The target was aralkylamine N-acetyltransferase from fruit flies of the ananassae subgroup, with the sequence: MTTNTKDGITIRPMTEDDLDTVSDFVVNNFLVDEPLTGTIDWTKYPTVKDKMDEKHRAMRQQGLSLTAVDDNKNGEIVGFCLAVSQTQEDLESKLPVIERSPPEIAAILKLGDYMQRKVDIFKLYGVDKVLYSHMTFVKPGMRGKQVGSRLAQTLIQLGRTQGFKVMTAMCSSFFSGNQKEALGMKIVFQQPYAEYKDDEGKVIFSPPAPHTRARMLAMEL

The starting design was a 66-residue helical minibinder: MSRRSEEDAEDRAAARRAFEEFRREMEAGNRDDALLLLVLMASIMSVRARRLLFDLVDEFLDERRR

A model of the two together, with the target as the first chain:
């Protein structure tokens, strides 16, 4: 069972009814706080919430995403994890997307594509698919209640039950990368932002301290 | 109908729905938002559906250059 309860917090499979709240947290909190997306003027994209809802709905349908709720506050959502199955083909088709993206979005996608091409995770672990931990969010004010670590431990258990052999993540922030390492994930590639330059030698991303590098992480399940 | 033929029909339908939304946003003058749509929808589509979508998008963009 992927449902567990401790200290008044229940972690369970994400449901259709969760999606509006999940997308609100993404648009209002995650995109603003994330070191790369946080530099984007999202008012240029007035339908971003609706498009995020569609994306999150599709991701949830795979059955790999989790929601954390506070039983003492009528099931208020206090965190979530969006996760998907990825194959090598899913990653190899990103160039057409990048070529058609707005420049500020393309720059972020190019970094991810660059890093994934430095290490072929499927070949490194001899697998055809991975469990990709796309996003973990914990509501402000829930720090110190281990919601993030419980979401991650539940995802690991779900991944094992579903037959995944490897879980992966891409982390742009100091905090998320450190959280993944603390879970036992290993850095398989990292890119210091200060060393990531365009063809003219200009540094492309200068996020604020303490964010110094993007990390690609993996763990065997 | 075979599972393969059903999957092909689903891919075509998904690509056409995404393209129609893209086209509407472009015709409304919302180019940046339309391009964001492509990024987000492509991330959830099968490889074949993405290919079909981009074919439609590229044809549309080529026609607007004329």
């Amino acid at each position: 069972m992927t449902t567990n309860t401790k200290d008044g917090i229940t972690i369970r499979p994400m449901t259709e009814d969760d999606l509006d709240t999940v997308s609100d947290f993404v648009v209002n909190n995650f995109l603003v706080d994330e070191p790369l997306t946080g530099t984007i003027d999202w008012t240029k994209y007035p339908t971003v919430k609706d498009k995020m809802d569609e994306k999150h709905r599709a991701m949830r349908q795979q059955g790999l995403s989790l929601t954390a709720v506070d039983d003492n506050k009528n099931g208020e959502i206090v965190g979530f994890c969006l996760a998907v199955s990825q194959t090598q083909e899913d990653l190899e088709s990103k160039l057409p997307v990048i070529e058609r993206s707005p420049p500020e979005i393309a720059a972020i996608l190019k970094l991810g594509d660059y890093m994934q091409r430095k290490v072929d995770i499927f070949k490194l672990y001899g697998v055809d698919k991975v469990l990709y931990s796309h996003m973990t969010f914990v509501k402000p004010g829930m720090r110190g209640k281990q919601v993030g670590s419980r979401l991650a431990q539940t995802l690991i258990q779900l991944g094992r039950t579903q037959g995944f052999k490897v879980m992966t993540a891409m982390c742009s922030s100091f905090f998320s990368g450190n959280q993944k390492e603390a879970l036992g994930m290993k850095i398989v590639f990292q890119q210091p932002y200060a060393e990531y330059k365009d063809d003219e030698g200009k540094v492309i991303f200068s996020p604020p301290a303490p964010h110094t590098r993007a990390r690609m992480l993996a763990m065997e399940l | 109908m075979s599972r393969r033929s059903e999957e092909d029909a689903e891919d075509r339908a998904a690509a056409r729905r995404a393209f129609e939304e893209f086209r509407r946003e472009m015709e409304a003058g919302n180019r940046d938002d339309a391009l964001l749509l492509l990024v987000l929808m492509a991330s959830i589509m099968s490889v074949r559906a993405r290919r079909l979508l981009f074919d439609l998008v590229d044809e549309f963009l080529d026609e607007r250059r004329r």

The site was largely helical. The binder's second helix ran past target Tyr45, Pro46, Thr47 and Val48, the charged side chains of Lys51, Glu54 and Lys55, and a mostly nonpolar patch formed by Val97, Pro102 and Ile105. Its first helix reached target Lys51, and its third lay along the target from Glu89 to Arg100. All structures and binding effects described here were computed, not measured, and may be mistaken. Each design was made from, and compared with, the best sequence so far, called the parent sequence.

Mutating binder leucine 35 to isoleucine reduced predicted binding. Leu35 had rested against target Pro102, whereas the mutant could not be placed reliably on the target. Isoleucine branches closer to the backbone and may have fitted the proline ring less well.

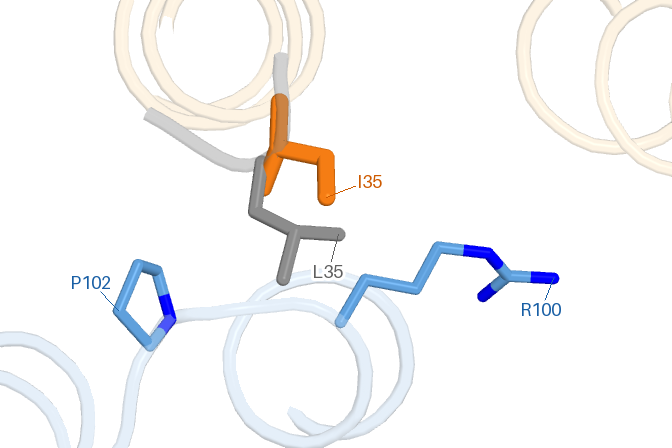
Leucine 35 to isoleucine near target Arg100 and Pro102, with the old side chain gray, the new one orange and target residues blue. Each close-up shows one of several predicted models, with close polar atoms joined by dashes; the text counts only contacts that most of the models share.

The design changing leucine 36 to arginine was predicted to bind much worse, and its position became uncertain. Leu36 had lain against target Tyr45 and Val48. A charged group was probably a poor substitute on this nonpolar surface, especially with target Lys51 nearby.

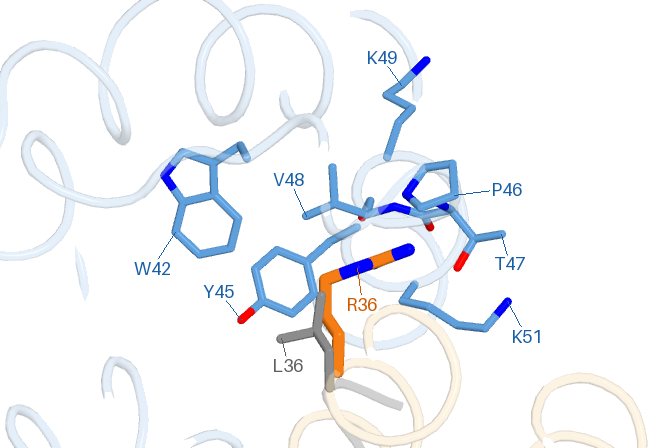
Leucine 36 to arginine, overlaid on the parent pose, near target Tyr45, Val48 and Lys51.

Valine 39 to leucine was predicted to be strongly deleterious. The valine had nestled among target Val97, Ser101 and Ile105, and no dependable complex emerged with leucine. Both are hydrophobic, so the likely difficulty was too little room for the longer side chain.

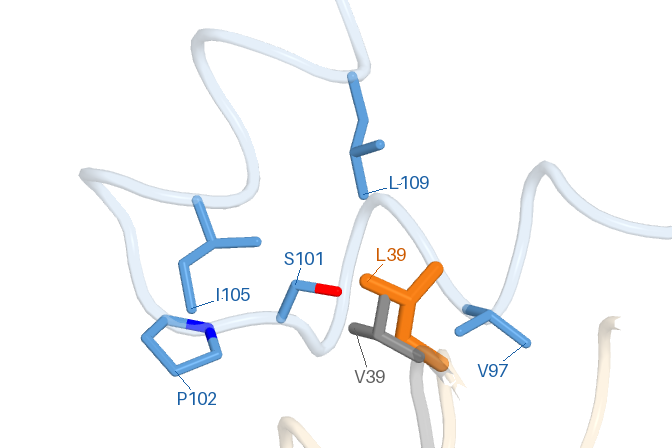
Valine 39 to leucine beside target Val97, Ser101 and Ile105.

With aspartate 58 to asparagine, the design came out far behind in the prediction and had no well-defined binding mode. Asp58 had formed a salt bridge with target Arg100. Because asparagine keeps nearly the same shape but is neutral, the result suggested that the charge mattered.

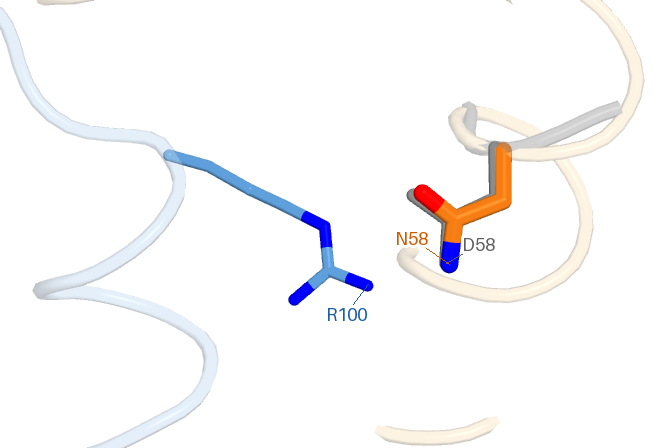
Aspartate 58 to asparagine, overlaid on the parent pose, opposite target Arg100.

A design combining glutamate 21 to glutamine, aspartate 33 to isoleucine, leucine 40 to aspartate and aspartate 58 to glutamate badly underperformed in silico, with no reliable placement. It removed the charge paired with target Lys51, the side chain hydrogen-bonded to target Thr47, and the leucine against target Lys51 and Met52. It also lengthened the acid facing target Arg100. No single mutation could be blamed.

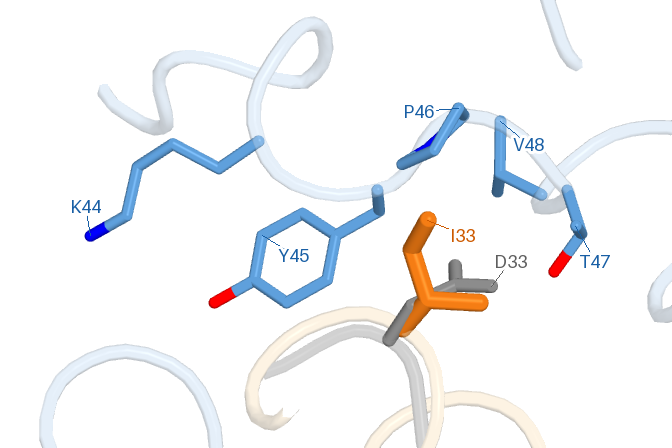
Aspartate 33 to isoleucine, overlaid on the parent pose, beside target Tyr45, Pro46 and Thr47.

Together, aspartate 33 to tryptophan, leucine 38 to tyrosine, alanine 42 to isoleucine and phenylalanine 54 to glutamine greatly reduced predicted binding and left the complex ill defined. Larger side chains replaced those meeting target Thr47, Arg100 and Val97, while binder position 54 lost the ring that had covered target Pro96, Val97 and Arg100. Crowding or lost packing could each have contributed.

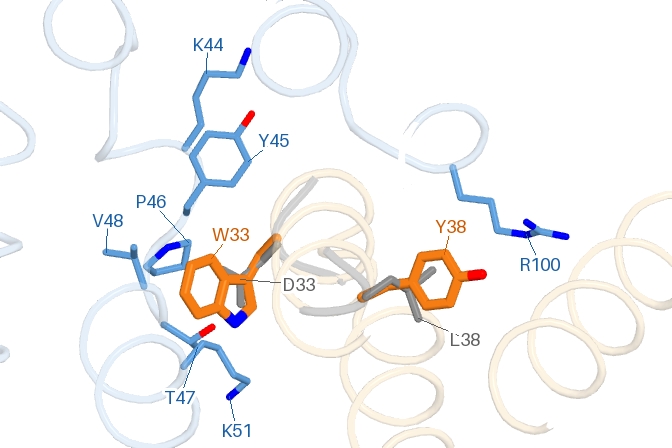
Aspartate 33 to tryptophan and leucine 38 to tyrosine, overlaid on the parent pose, with target Tyr45, Thr47 and Arg100.

Alanine 18 to valine greatly improved predicted binding, and this design became the parent sequence. Neither residue made lasting contact with the target. Elsewhere, however, binder Glu25 and Leu36 now packed against target Lys51, and binder Leu40 reached target Lys55. The valine may have adjusted how the binder's helices sat together, although the contacts did not establish a cause.

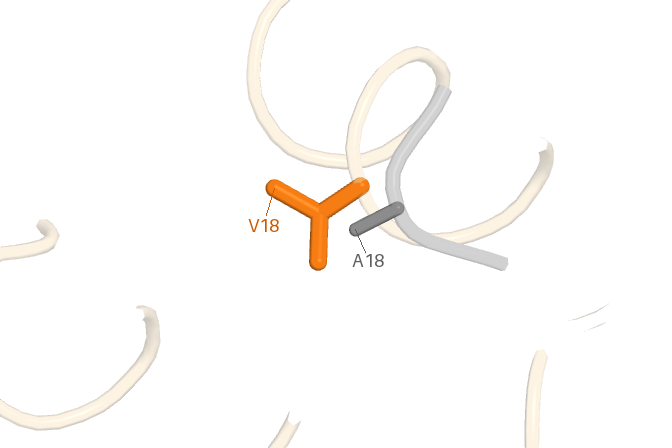
Alanine 18 to valine, with no target residue close enough to be drawn.

The combination of leucine 35 to phenylalanine, leucine 36 to phenylalanine, leucine 37 to arginine and arginine 50 to histidine was predicted to bind far worse. The parent's leucines had met target Pro102, Tyr45, Val48 and Lys51, and its Arg50 had hydrogen-bonded to target Ser93. The mutant could not be positioned with confidence. Bulky rings, a positive charge near target Lys51 and the shorter reach of histidine were all possible causes.

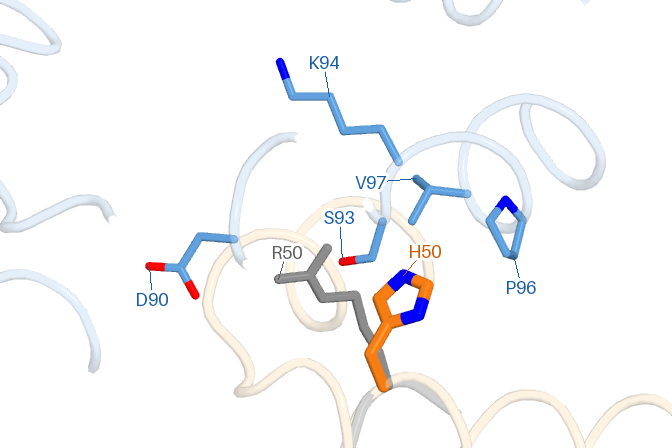
Arginine 50 to histidine, overlaid on the parent pose, near target Asp90, Ser93 and Lys94.

Glutamate 25 to serine came out behind in the prediction. Glu25 had both packed against target Lys51 and formed a salt bridge with it, while the small, neutral serine only grazed it. Binder Val39 gained contact with target Leu109, but binder Leu36 and Ile44 lost touch with target Lys51 and Met59, respectively. The missing charge pair was the simplest explanation.

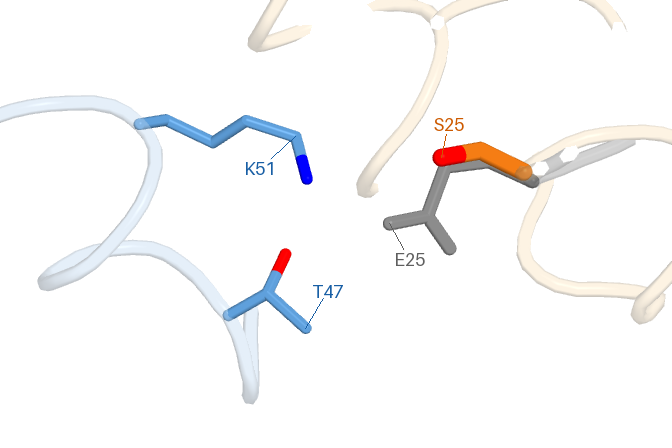
Glutamate 25 to serine near target Thr47 and Lys51.

Glutamate 25 to aspartate was predicted to be beneficial and was carried into the parent sequence. The shorter acid gave up the packing against target Lys51 but kept the salt bridge. Taken with the serine result, this suggested that charge mattered more here than length. The contacts did not explain why aspartate surpassed glutamate, particularly as binder Arg50 now lay near the like-charged target Lys94.

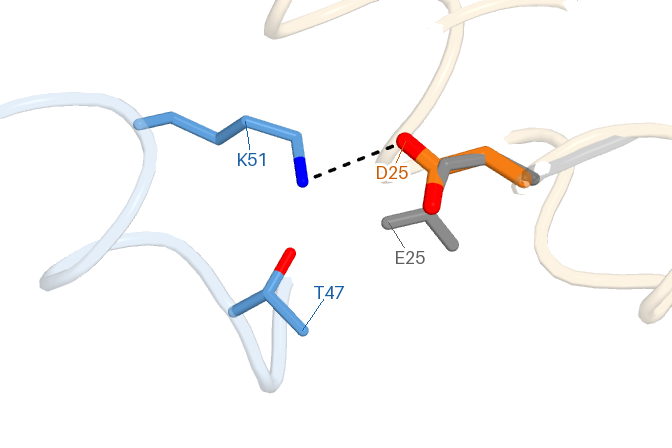
Glutamate 25 to aspartate near target Thr47 and Lys51.

Predicted binding was sharply reduced by glutamate 21 to tyrosine. Glu21 had paired with target Lys51, despite lying near the negative target Glu54. Tyrosine packed against Glu54 but gave up the salt bridge, and hydrogen bonds from binder Asp33 and Arg50 to the backbone of target Thr47 and Asp90 also disappeared. Relieving the repulsion apparently did not repay these losses.

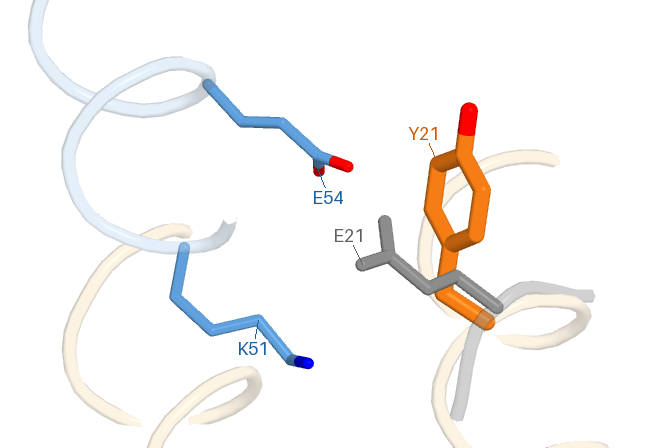
Glutamate 21 to tyrosine beside target Lys51 and Glu54.

Valine 39 to alanine left predicted binding essentially unchanged, and the parent sequence was retained. Valine had packed against target Ser101, Ile105 and Leu109, which alanine only brushed, and a salt bridge from binder Arg51 to target Glu92 was lost. Given the earlier leucine result, this position seemed to tolerate a smaller side chain much more readily than a larger one.

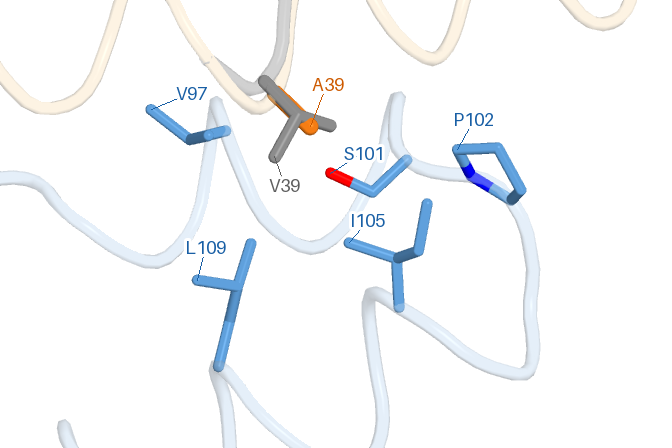
Valine 39 to alanine among target Val97, Ser101, Ile105 and Leu109.

A design with aspartate 33 to lysine, leucine 35 to arginine, leucine 37 to phenylalanine and leucine 40 to phenylalanine fell far behind in the prediction, yielding no trustworthy complex. Positive side chains replaced the acid bonded to target Thr47 and the leucine on target Pro102, while rings replaced both leucines flanking target Lys51. Their separate effects could not be resolved.

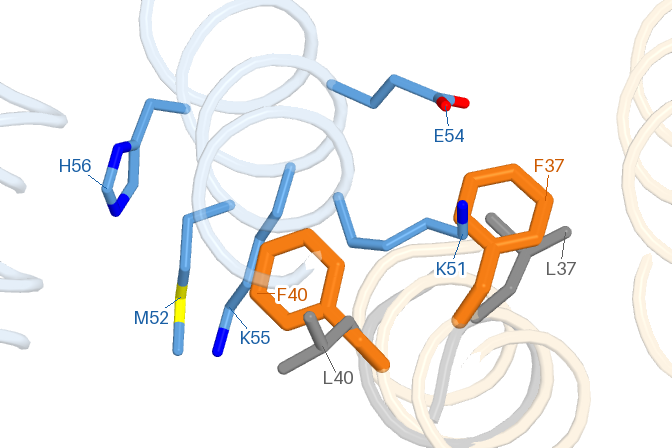
Leucine 40 to phenylalanine and leucine 37 to phenylalanine, overlaid on the parent pose, near target Lys51, Met52, Glu54 and Lys55.

Aspartate 33 to serine, leucine 40 to tryptophan, valine 47 to histidine and phenylalanine 54 to tyrosine were jointly predicted to be highly deleterious. The binder's placement was again uncertain. Serine may not have reproduced the hydrogen bonds to target Thr47, and tryptophan may have crowded target Lys51, Met52 and Lys55. The altered side chains facing target Glu89 and Val97 could also have contributed.

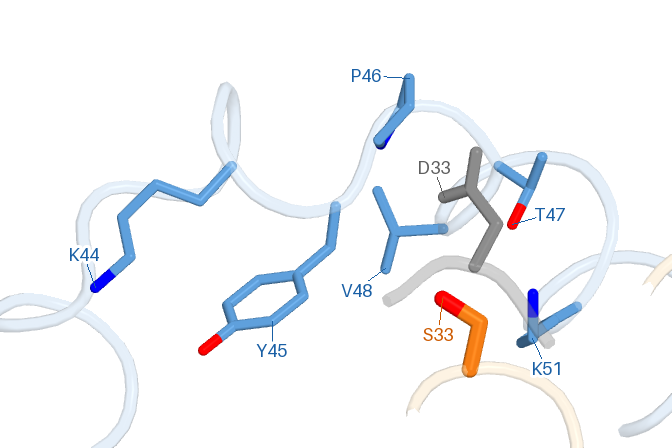
Aspartate 33 to serine beside target Tyr45, Pro46 and Thr47.

The design combining leucine 37 to phenylalanine, alanine 42 to tryptophan, isoleucine 44 to valine and valine 47 to arginine outperformed the parent sequence in silico and replaced it. On the binder, Phe37 kept the contact with target Lys51 and added Glu54. Trp42 extended from target Val97, which alanine had touched, to Glu92 and Lys94, while Val44 kept target Ala58 and Met59 but released Lys55. Where valine had merely packed against target Glu89, Arg47 formed salt bridges with both Glu89 and Glu92. Binder Arg50 also paired with Glu92 and no longer lay close to target Lys94, although binder Leu36 lost contact with target Lys51. Broader packing and better charge matching plausibly explained the gain, but no mutation was tested alone.

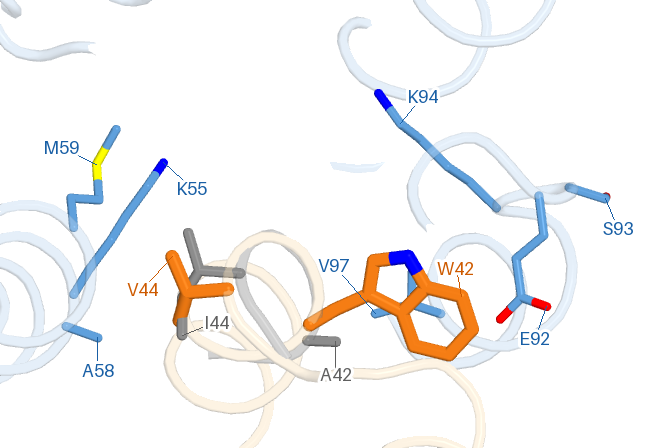
Isoleucine 44 to valine and alanine 42 to tryptophan, with target Ala58, Met59, Glu92, Lys94 and Val97.

This was the best design overall, carrying Val18, Asp25, Phe37, Trp42, Val44 and Arg47. It had a confidently modelled interface and was predicted to bind far better than the starting design: MSRRSEEDAEDRAAARRVFEEFRRDMEAGNRDDALLFLVLMWSVMSRRARRLLFDLVDEFLDERRR

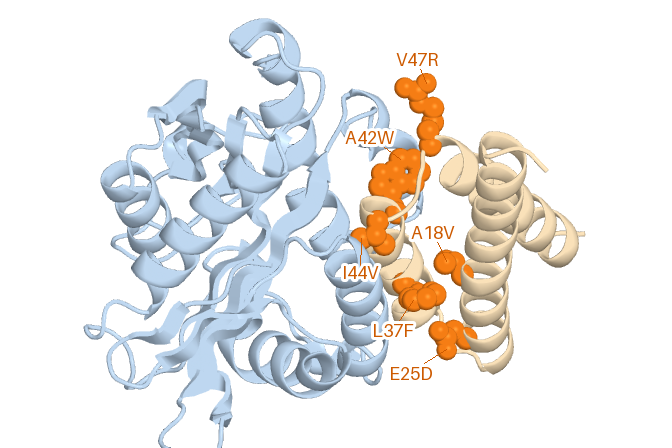
The final complex, with the target pale blue, the binder pale orange and side chains that differ from the start as orange spheres.

The predictions favored a binder with a hydrophobic center and charges matched to the target around it. They preferred acids at binder positions 21 and 25 for target Lys51, and at 58 for target Arg100. The center called for leucine at binder position 35 against target Pro102, leucine at 36 against target Tyr45 and Val48, and valine or alanine at 39 beside target Ile105. Binder Val18 was strongly favored over alanine despite lying outside the interface.

Evidence from combined mutations was less specific. It supported Phe37, Trp42, Val44 and Arg47 as a set, with binder Arg47 and Arg50 facing acidic target residues such as Glu92. Binder Asp33, Leu40 and Phe54 appeared worth keeping, since every design that altered them was predicted to bind much worse. The clearest changes to avoid were neutralizing the acids at binder positions 21, 25 and 58, introducing isoleucine at 35 or arginine at 36, and enlarging the side chain at 39.